# Nanobody design against a Phycisphaerae haloacid dehalogenase

The nanobody covers a patch of helices, strand and loops on a haloacid dehalogenase from Phycisphaerae, where hydrophobic side chains lie among charged ones and exposed backbone. All structures and binding effects described here are computed, and none has been measured.

Target sequence: MLICFDLGEVLVRVQPNWSVALNLQVTEGDWSDLERAHQTGLIDREDFLVGMSRRLEVPVEAVAAAHDGWILGEMKGAVSLLAELQAAGHLTACLSNTCDCHWRVMKKWPIFRHLNHVYASHLLGAFKPEPSIYRAFSADIGIADDEIVFFDDRLLNVEAAASLGWQAIHLPVGADPVPRIRQALGASGLI

Starting nanobody: QVQLQESGGGLVQAGGSLRVSCAASGRSLRVYTLAWFRQAPGKEREFLAAMSVRGSTKYGDSVRGRFTISRDYAKNSVDLQLDGLRPEDTAVYYCAADLSLDITTNPEEYDYWGQGTQVTVSS

In silico complex, binder last:
Amino acid sequence: MLICFDLGEVLVRVQPNWSVALNLQVTEGDWSDLERAHQTGLIDREDFLVGMSRRLEVPVEAVAAAHDGWILGEMKGAVSLLAELQAAGHLTACLSNTCDCHWRVMKKWPIFRHLNHVYASHLLGAFKPEPSIYRAFSADIGIADDEIVFFDDRLLNVEAAASLGWQAIHLPVGADPVPRIRQALGASGLI
Amino acid sequence: QVQLQESGGGLVQAGGSLRVSCAASGRSLRVYTLAWFRQAPGKEREFLAAMSVRGSTKYGDSVRGRFTISRDYAKNSVDLQLDGLRPEDTAVYYCAADLSLDITTNPEEYDYWGQGTQVTVSS
Repeated sequence: MLICFDLGEVLVRVQPNWSVALNLQVTEGDWSDLERAHQTGLIDREDFLVGMSRRLEVPVEAVAAAHDGWILGEMKGAVSLLAELQAAGHLTACLSNTCDCHWRVMKKWPIFRHLNHVYASHLLGAFKPEPSIYRAFSADIGIADDEIVFFDDRLLNVEAAASLGWQAIHLPVGADPVPRIRQALGASGLI
Repeated sequence: QVQLQESGGGLVQAGGSLRVSCAASGRSLRVYTLAWFRQAPGKEREFLAAMSVRGSTKYGDSVRGRFTISRDYAKNSVDLQLDGLRPEDTAVYYCAADLSLDITTNPEEYDYWGQGTQVTVSS
């Protein structure tokens, strides 16, 4: 089997949202042009930060500090989980909605050495839950859709993967994801 | 992690051609910016060519018009065609990969390197 993971809230610790350091209530749940363009690699960091600075009416430097500080580190137990899955004969991958600024930091972390395959929205030029990102992933790896197990904290991303025939499992934010991943894979007889 | 292995080096007469190849294992090169560098004894690594994730290319000034970078997704490889070779092209040729969208000419930005392949150009 191929076991595919989201990063944020699954293998990577993140702030609840990147606007927390700004002491603002930023409205979530819509697709802003700037956020999507940045996460699909269409605009660079400077254009993103200036645009967000104008939209949020805060200084560019404050937006940059909040955006850079969104990623906190590897999820506890993530490296040992990946090593266990590989020892059990599984391939492991990530499929993340992210940007180059965060990706350049995370790609140096031990979890990236333990992932067989790494994919991100800004490198593929699409993002979850659009069907095209999942199709680009499976086509490049060459794995059948019914051989992919997928873990994500966002229900819309899980539903989109499931509609394409992936075994998609929702990990709601709250409890530690690594024990829940082990429990789900154990229940499926994969470990 | 990706492992890179160069091949195709050797001895060639001045004015001749070689094709050096870099095969990858462990990961698909599709999401990497790929580059070739060379290093002659006692010199720093010199940028030769790169290809971005999206297929754009950049060449070093000393090799522009003579060297051509290409990638083969099916073979999971990146090649450098070396034409019009000169004795000063004698060096170890390295392929490198950066898990990033954009091209950099700075070797310190590349985290994955091959072992190198020797190219020797005789007069």

Residues are numbered sequentially along each chain, without an antibody numbering scheme. Each candidate makes one edit to the running best and is compared with it.

Candidate 1. Changing arginine 54 to phenylalanine in CDR2 gives a poorer predicted binder. The arginine hydrogen-bonds to the backbone of target Thr40 and His122, which a phenylalanine side chain cannot do. The edited nanobody cannot be placed reliably, so the lost bonds are only a plausible cause.

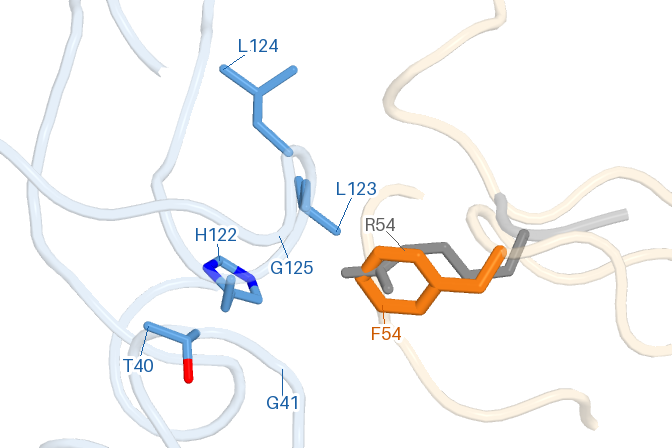
Arginine 54 to phenylalanine near target Thr40 and His122, with the old side chain gray, the new one orange and target residues blue. Throughout, dashed lines are the polar contacts of just the one model drawn; the text follows the consensus of the predictions, so the two can differ.

Candidate 2. With leucine 101 changed to methionine in CDR3, the modelled interface improves. Leucine only grazes target Gly41, Asp100, His122 and Leu123, whereas methionine packs against Gly41, Asp100 and His122. Its unbranched, flexible chain probably settles into this space more easily. The edit joins the running best.

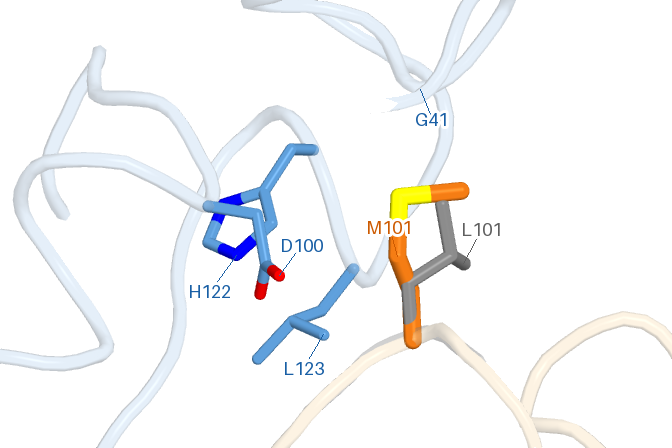
Leucine 101 to methionine, with target Gly41, Asp100, His122 and Leu123.

Candidate 3. Valine 31 to threonine, in CDR1, ranks lower. Both residues rest against target Tyr119 and Leu123, so the contacts alone do not explain the result. Threonine swaps a methyl group for a hydroxyl, which may be costly in a hydrophobic spot with no hydrogen-bond partner.

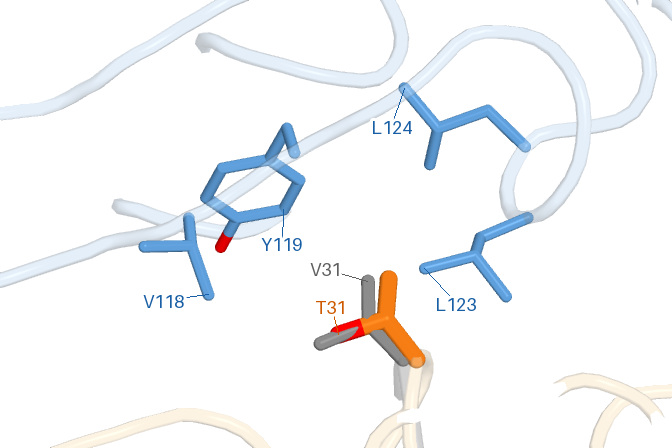
Valine 31 to threonine, beside target Tyr119 and Leu123.

Candidate 4. Predicted binding is weaker after changing aspartate 111 to tryptophan in CDR3. A salt bridge with target Lys108 gives way to packing against Arg113. Binder Leu99 also gains a backbone hydrogen bond to target Trp103, while losing one to Lys107 and its contact with Phe112. An acid seems to suit this basic region better than a bulky ring.

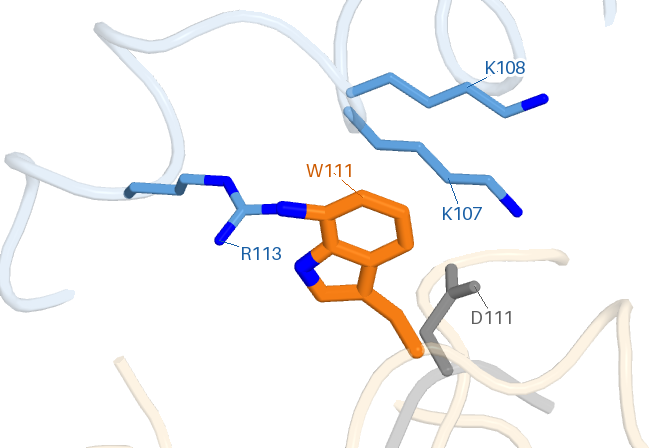
Aspartate 111 to tryptophan, with target Lys107, Lys108 and Arg113.

Candidate 5. The modelled interface deteriorates when serine 28 becomes threonine in CDR1. Serine hydrogen-bonds to target Asp140, while threonine only packs against Asp140 and Tyr119. The added methyl may turn the hydroxyl away from its partner.

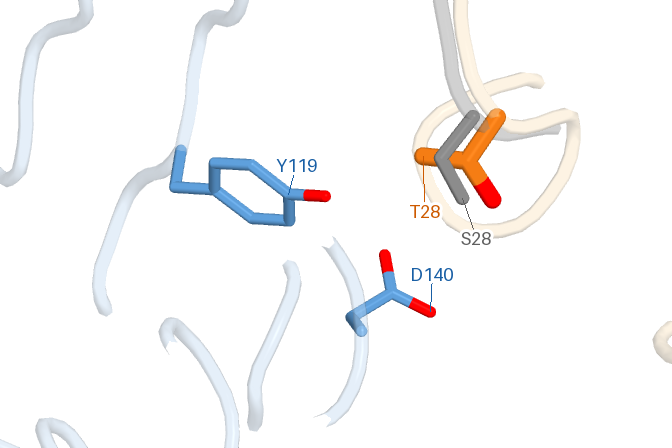
Serine 28 to threonine, next to target Tyr119 and Asp140.

Candidate 6. Serine 28 to arginine yields a better predicted binder. In place of serine's hydrogen bond, arginine forms a salt bridge with target Asp140, packs against it and hydrogen-bonds to its backbone. A long, positive side chain appears to engage this acidic residue more fully. Arg28 is carried forward alongside Met101.

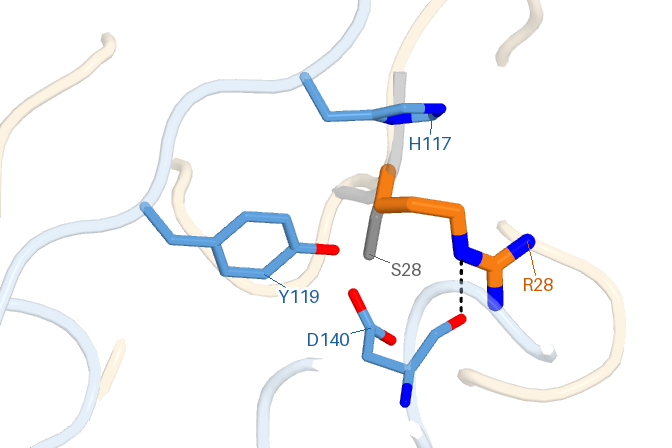
Serine 28 to arginine, with target His117, Tyr119 and Asp140.

Candidate 7. Replacing arginine 30 with valine in CDR1 makes predicted binding weaker. In the running best, the arginine hydrogen-bonds to the backbone of target Leu123 and lies against Leu124 and Asp140. Valine keeps only the Asp140 contact, presumably because it is short and has no side-chain donor.

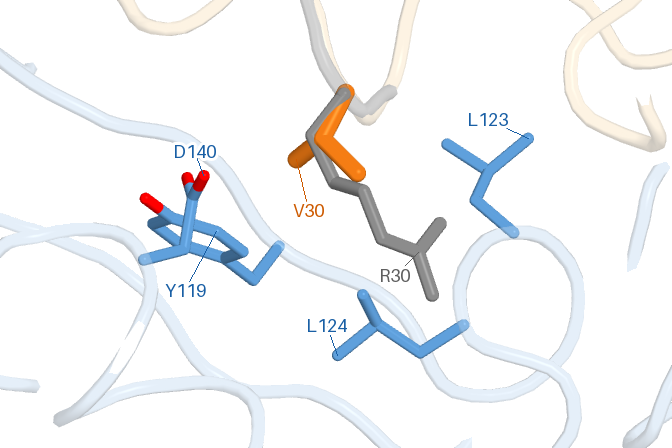
Arginine 30 to valine, near target Leu123, Leu124 and Asp140.

Candidate 8. Arginine 54 to histidine ranks higher. Arginine, which at this stage bonds only to the backbone of target Thr40, gives way to a ring that hydrogen-bonds to the His122 backbone and packs against Leu123. Elsewhere, binder Arg30 gains a hydrogen bond to the target Leu124 backbone, binder Leu99 gains a backbone bond to target Trp103, and binder Asp102 meets target Asp44. Binder Gln1 loses contact with target Arg113. Given the phenylalanine result, the benefit probably depends on a ring that can also hydrogen-bond. His54 enters the running best.

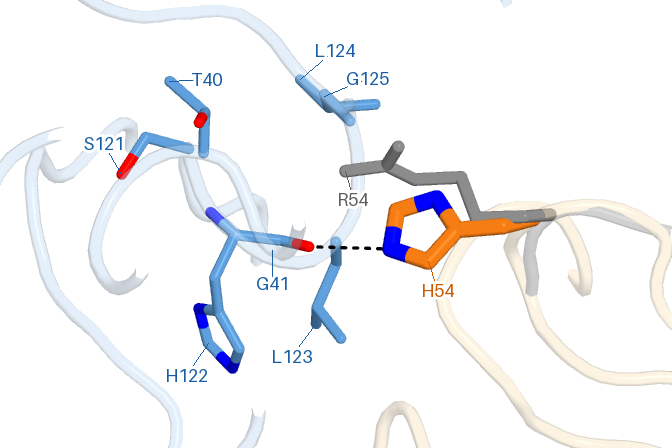
Arginine 54 to histidine, with target Thr40, His122 and Leu123.

Candidate 9. Changing arginine 27 to asparagine in CDR1 produces a poorer predicted binder. Arginine hydrogen-bonds to the backbone of target Phe112, Leu115 and Asn116 and packs against Val118. Asparagine exchanges all this for a hydrogen bond to His117, and is likely too short to reach the original backbone groups.

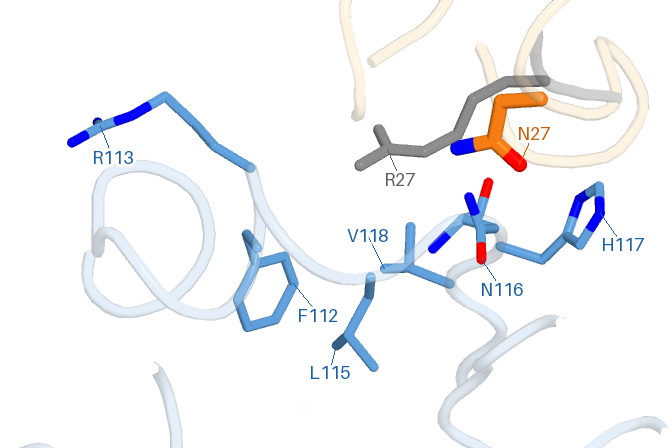
Arginine 27 to asparagine, among target Phe112, Leu115, Asn116, His117 and Val118.

Candidate 10. With arginine 30 changed to glycine, the modelled interface deteriorates sharply. The hydrogen bonds to the backbone of target Leu123 and Leu124 disappear, as does the packing on Leu124, leaving a faint contact with Asp140. Binder Arg27 also loses its bond to target Asn116, and binder Arg28 its salt bridge with Asp140, suggesting that position 30 helps hold CDR1 in place.

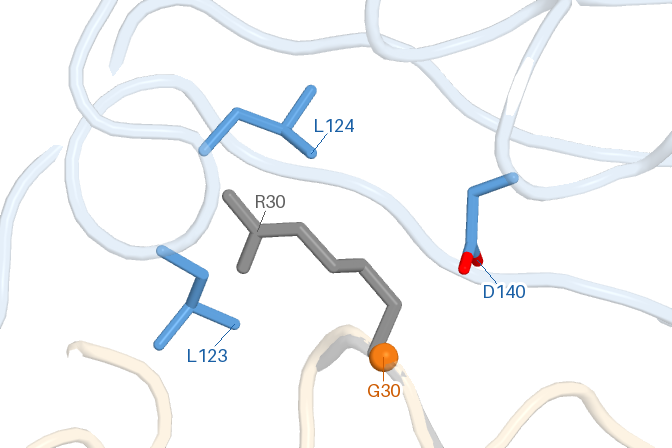
Arginine 30 to glycine, with target Leu123, Leu124 and Asp140.

Candidate 11. Arginine 30 to histidine ranks far lower. Histidine hydrogen-bonds to and packs against target Asp140, but gives up arginine's hold on Leu123 and Leu124. A bond to the nearby acid apparently cannot replace those to the backbone.

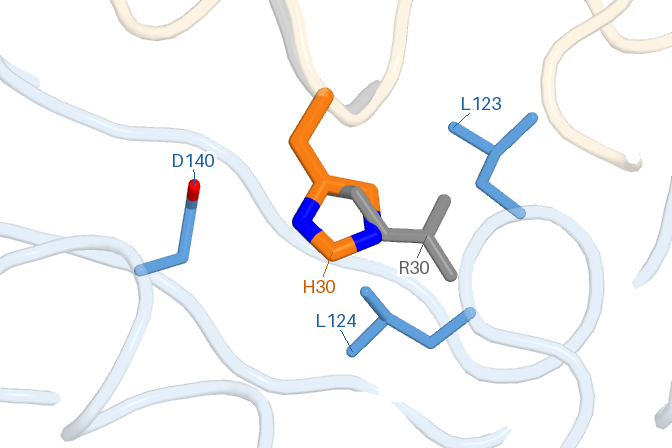
Arginine 30 to histidine, beside target Leu123, Leu124 and Asp140.

Candidate 12. Predicted binding is much weaker when serine 100 becomes tryptophan in CDR3. Serine merely brushes target Lys107 and Leu123, while tryptophan packs against target Asp100 and Arg104. However, binder Arg27 and Arg30 lose their bonds to the backbone of target Asn116 and Leu124, respectively, and binder Asp102 loses contact with target Asp44. The large ring may gain its contacts by shifting the whole nanobody.

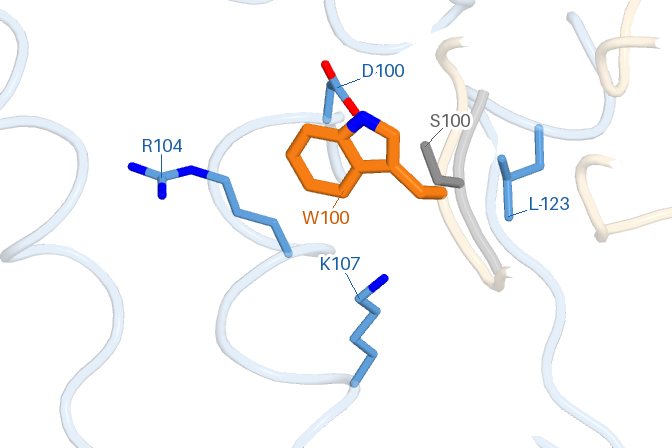
Serine 100 to tryptophan, with target Asp100, Arg104, Lys107 and Leu123.

Candidate 13. Methionine 101 to tyrosine gives a much poorer predicted binder. Tyrosine retains packing on target Gly41, Asp44 and Asp100 and adds a hydrogen bond to the Gly41 backbone, but loses His122. The bonds from binder Arg30 to target Leu124 and from binder Leu99 to target Trp103 also go. A rigid ring probably fits this space less well than a pliable chain.

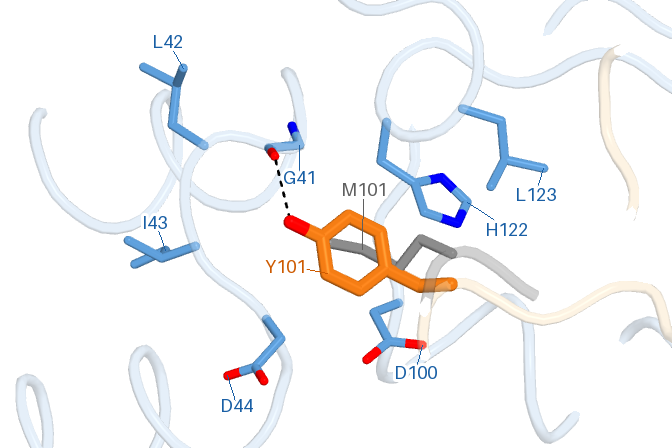
Methionine 101 to tyrosine, near target Gly41, Asp44, Asp100 and His122.

Candidate 14. Changing arginine 30 to glutamate leaves the design ranking far lower. The model finds no dependable placement, so no new contacts can be described. Glutamate cannot donate arginine's hydrogen bonds to the backbone of target Leu123 and Leu124, and it would likely be repelled by Asp140.

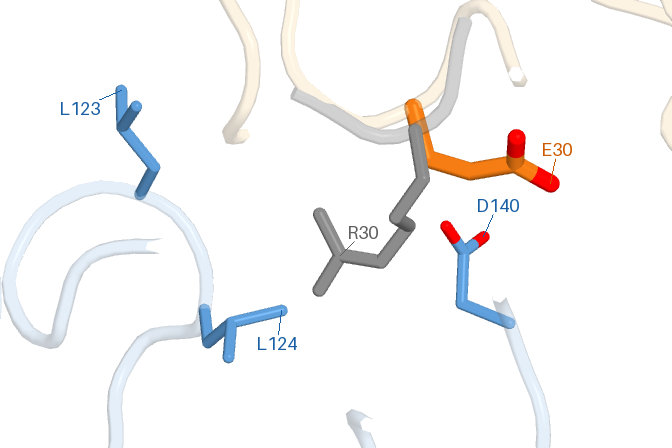
Arginine 30 to glutamate, with target Leu123, Leu124 and Asp140.

Candidate 15. The modelled interface deteriorates with leucine 99 changed to isoleucine in CDR3. Isoleucine still packs against target Trp103, Lys107 and Val118, and adds Leu123. It keeps the backbone hydrogen bond to Trp103 but loses the one to Lys107, perhaps because branching close to the main chain alters how the loop sits.

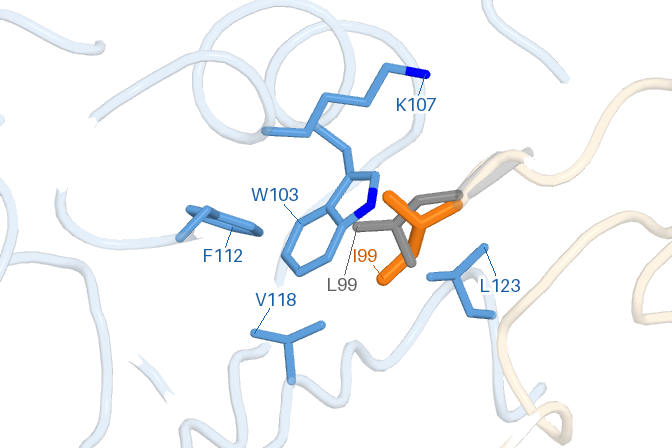
Leucine 99 to isoleucine, among target Trp103, Lys107, Val118 and Leu123.

The best design overall is candidate 8, which carries serine 28 to arginine, arginine 54 to histidine and leucine 101 to methionine. It is a far better predicted binder than the starting nanobody, and its interface is modelled with confidence.

Final nanobody: QVQLQESGGGLVQAGGSLRVSCAASGRRLRVYTLAWFRQAPGKEREFLAAMSVHGSTKYGDSVRGRFTISRDYAKNSVDLQLDGLRPEDTAVYYCAADLSMDITTNPEEYDYWGQGTQVTVSS

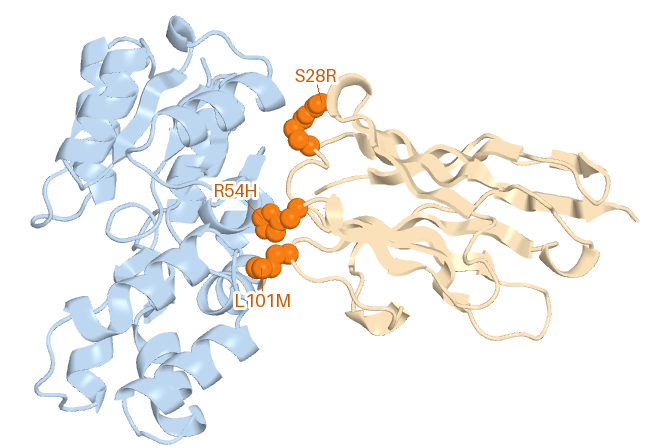
The whole final complex, with the target pale blue, the nanobody pale orange and the side chains that differ from the start as orange spheres.

On this target, the predictions favor long, positive hydrogen-bond donors in CDR1. Binder Arg27 reaches the target backbone at Phe112, Leu115 and Asn116, Arg28 pairs with target Asp140, and Arg30 bonds to the backbone of target Leu123 and Leu124. Position 30 tolerates none of the replacements tried. Around target Tyr119 and Leu123, the models favor hydrophobic valine at binder position 31 and a hydrogen-bonding histidine ring at 54, with the untested Val53 also packing on Leu123.

In CDR3, the predictions favor leucine at 99 against target Trp103, Lys107 and Val118, a small residue at 100, flexible methionine at 101 and an acid at 111. The untested binder Asp98 and Asp102 form salt bridges with target Lys107 and Arg104, although Asp102 also lies near the like charges of target Asp44 and Asp100. The models argue against shortening the CDR1 arginines, adding polarity at 31, removing hydrogen bonding at 54, and placing large aromatic rings at 100, 101 or 111, even where these make new contacts.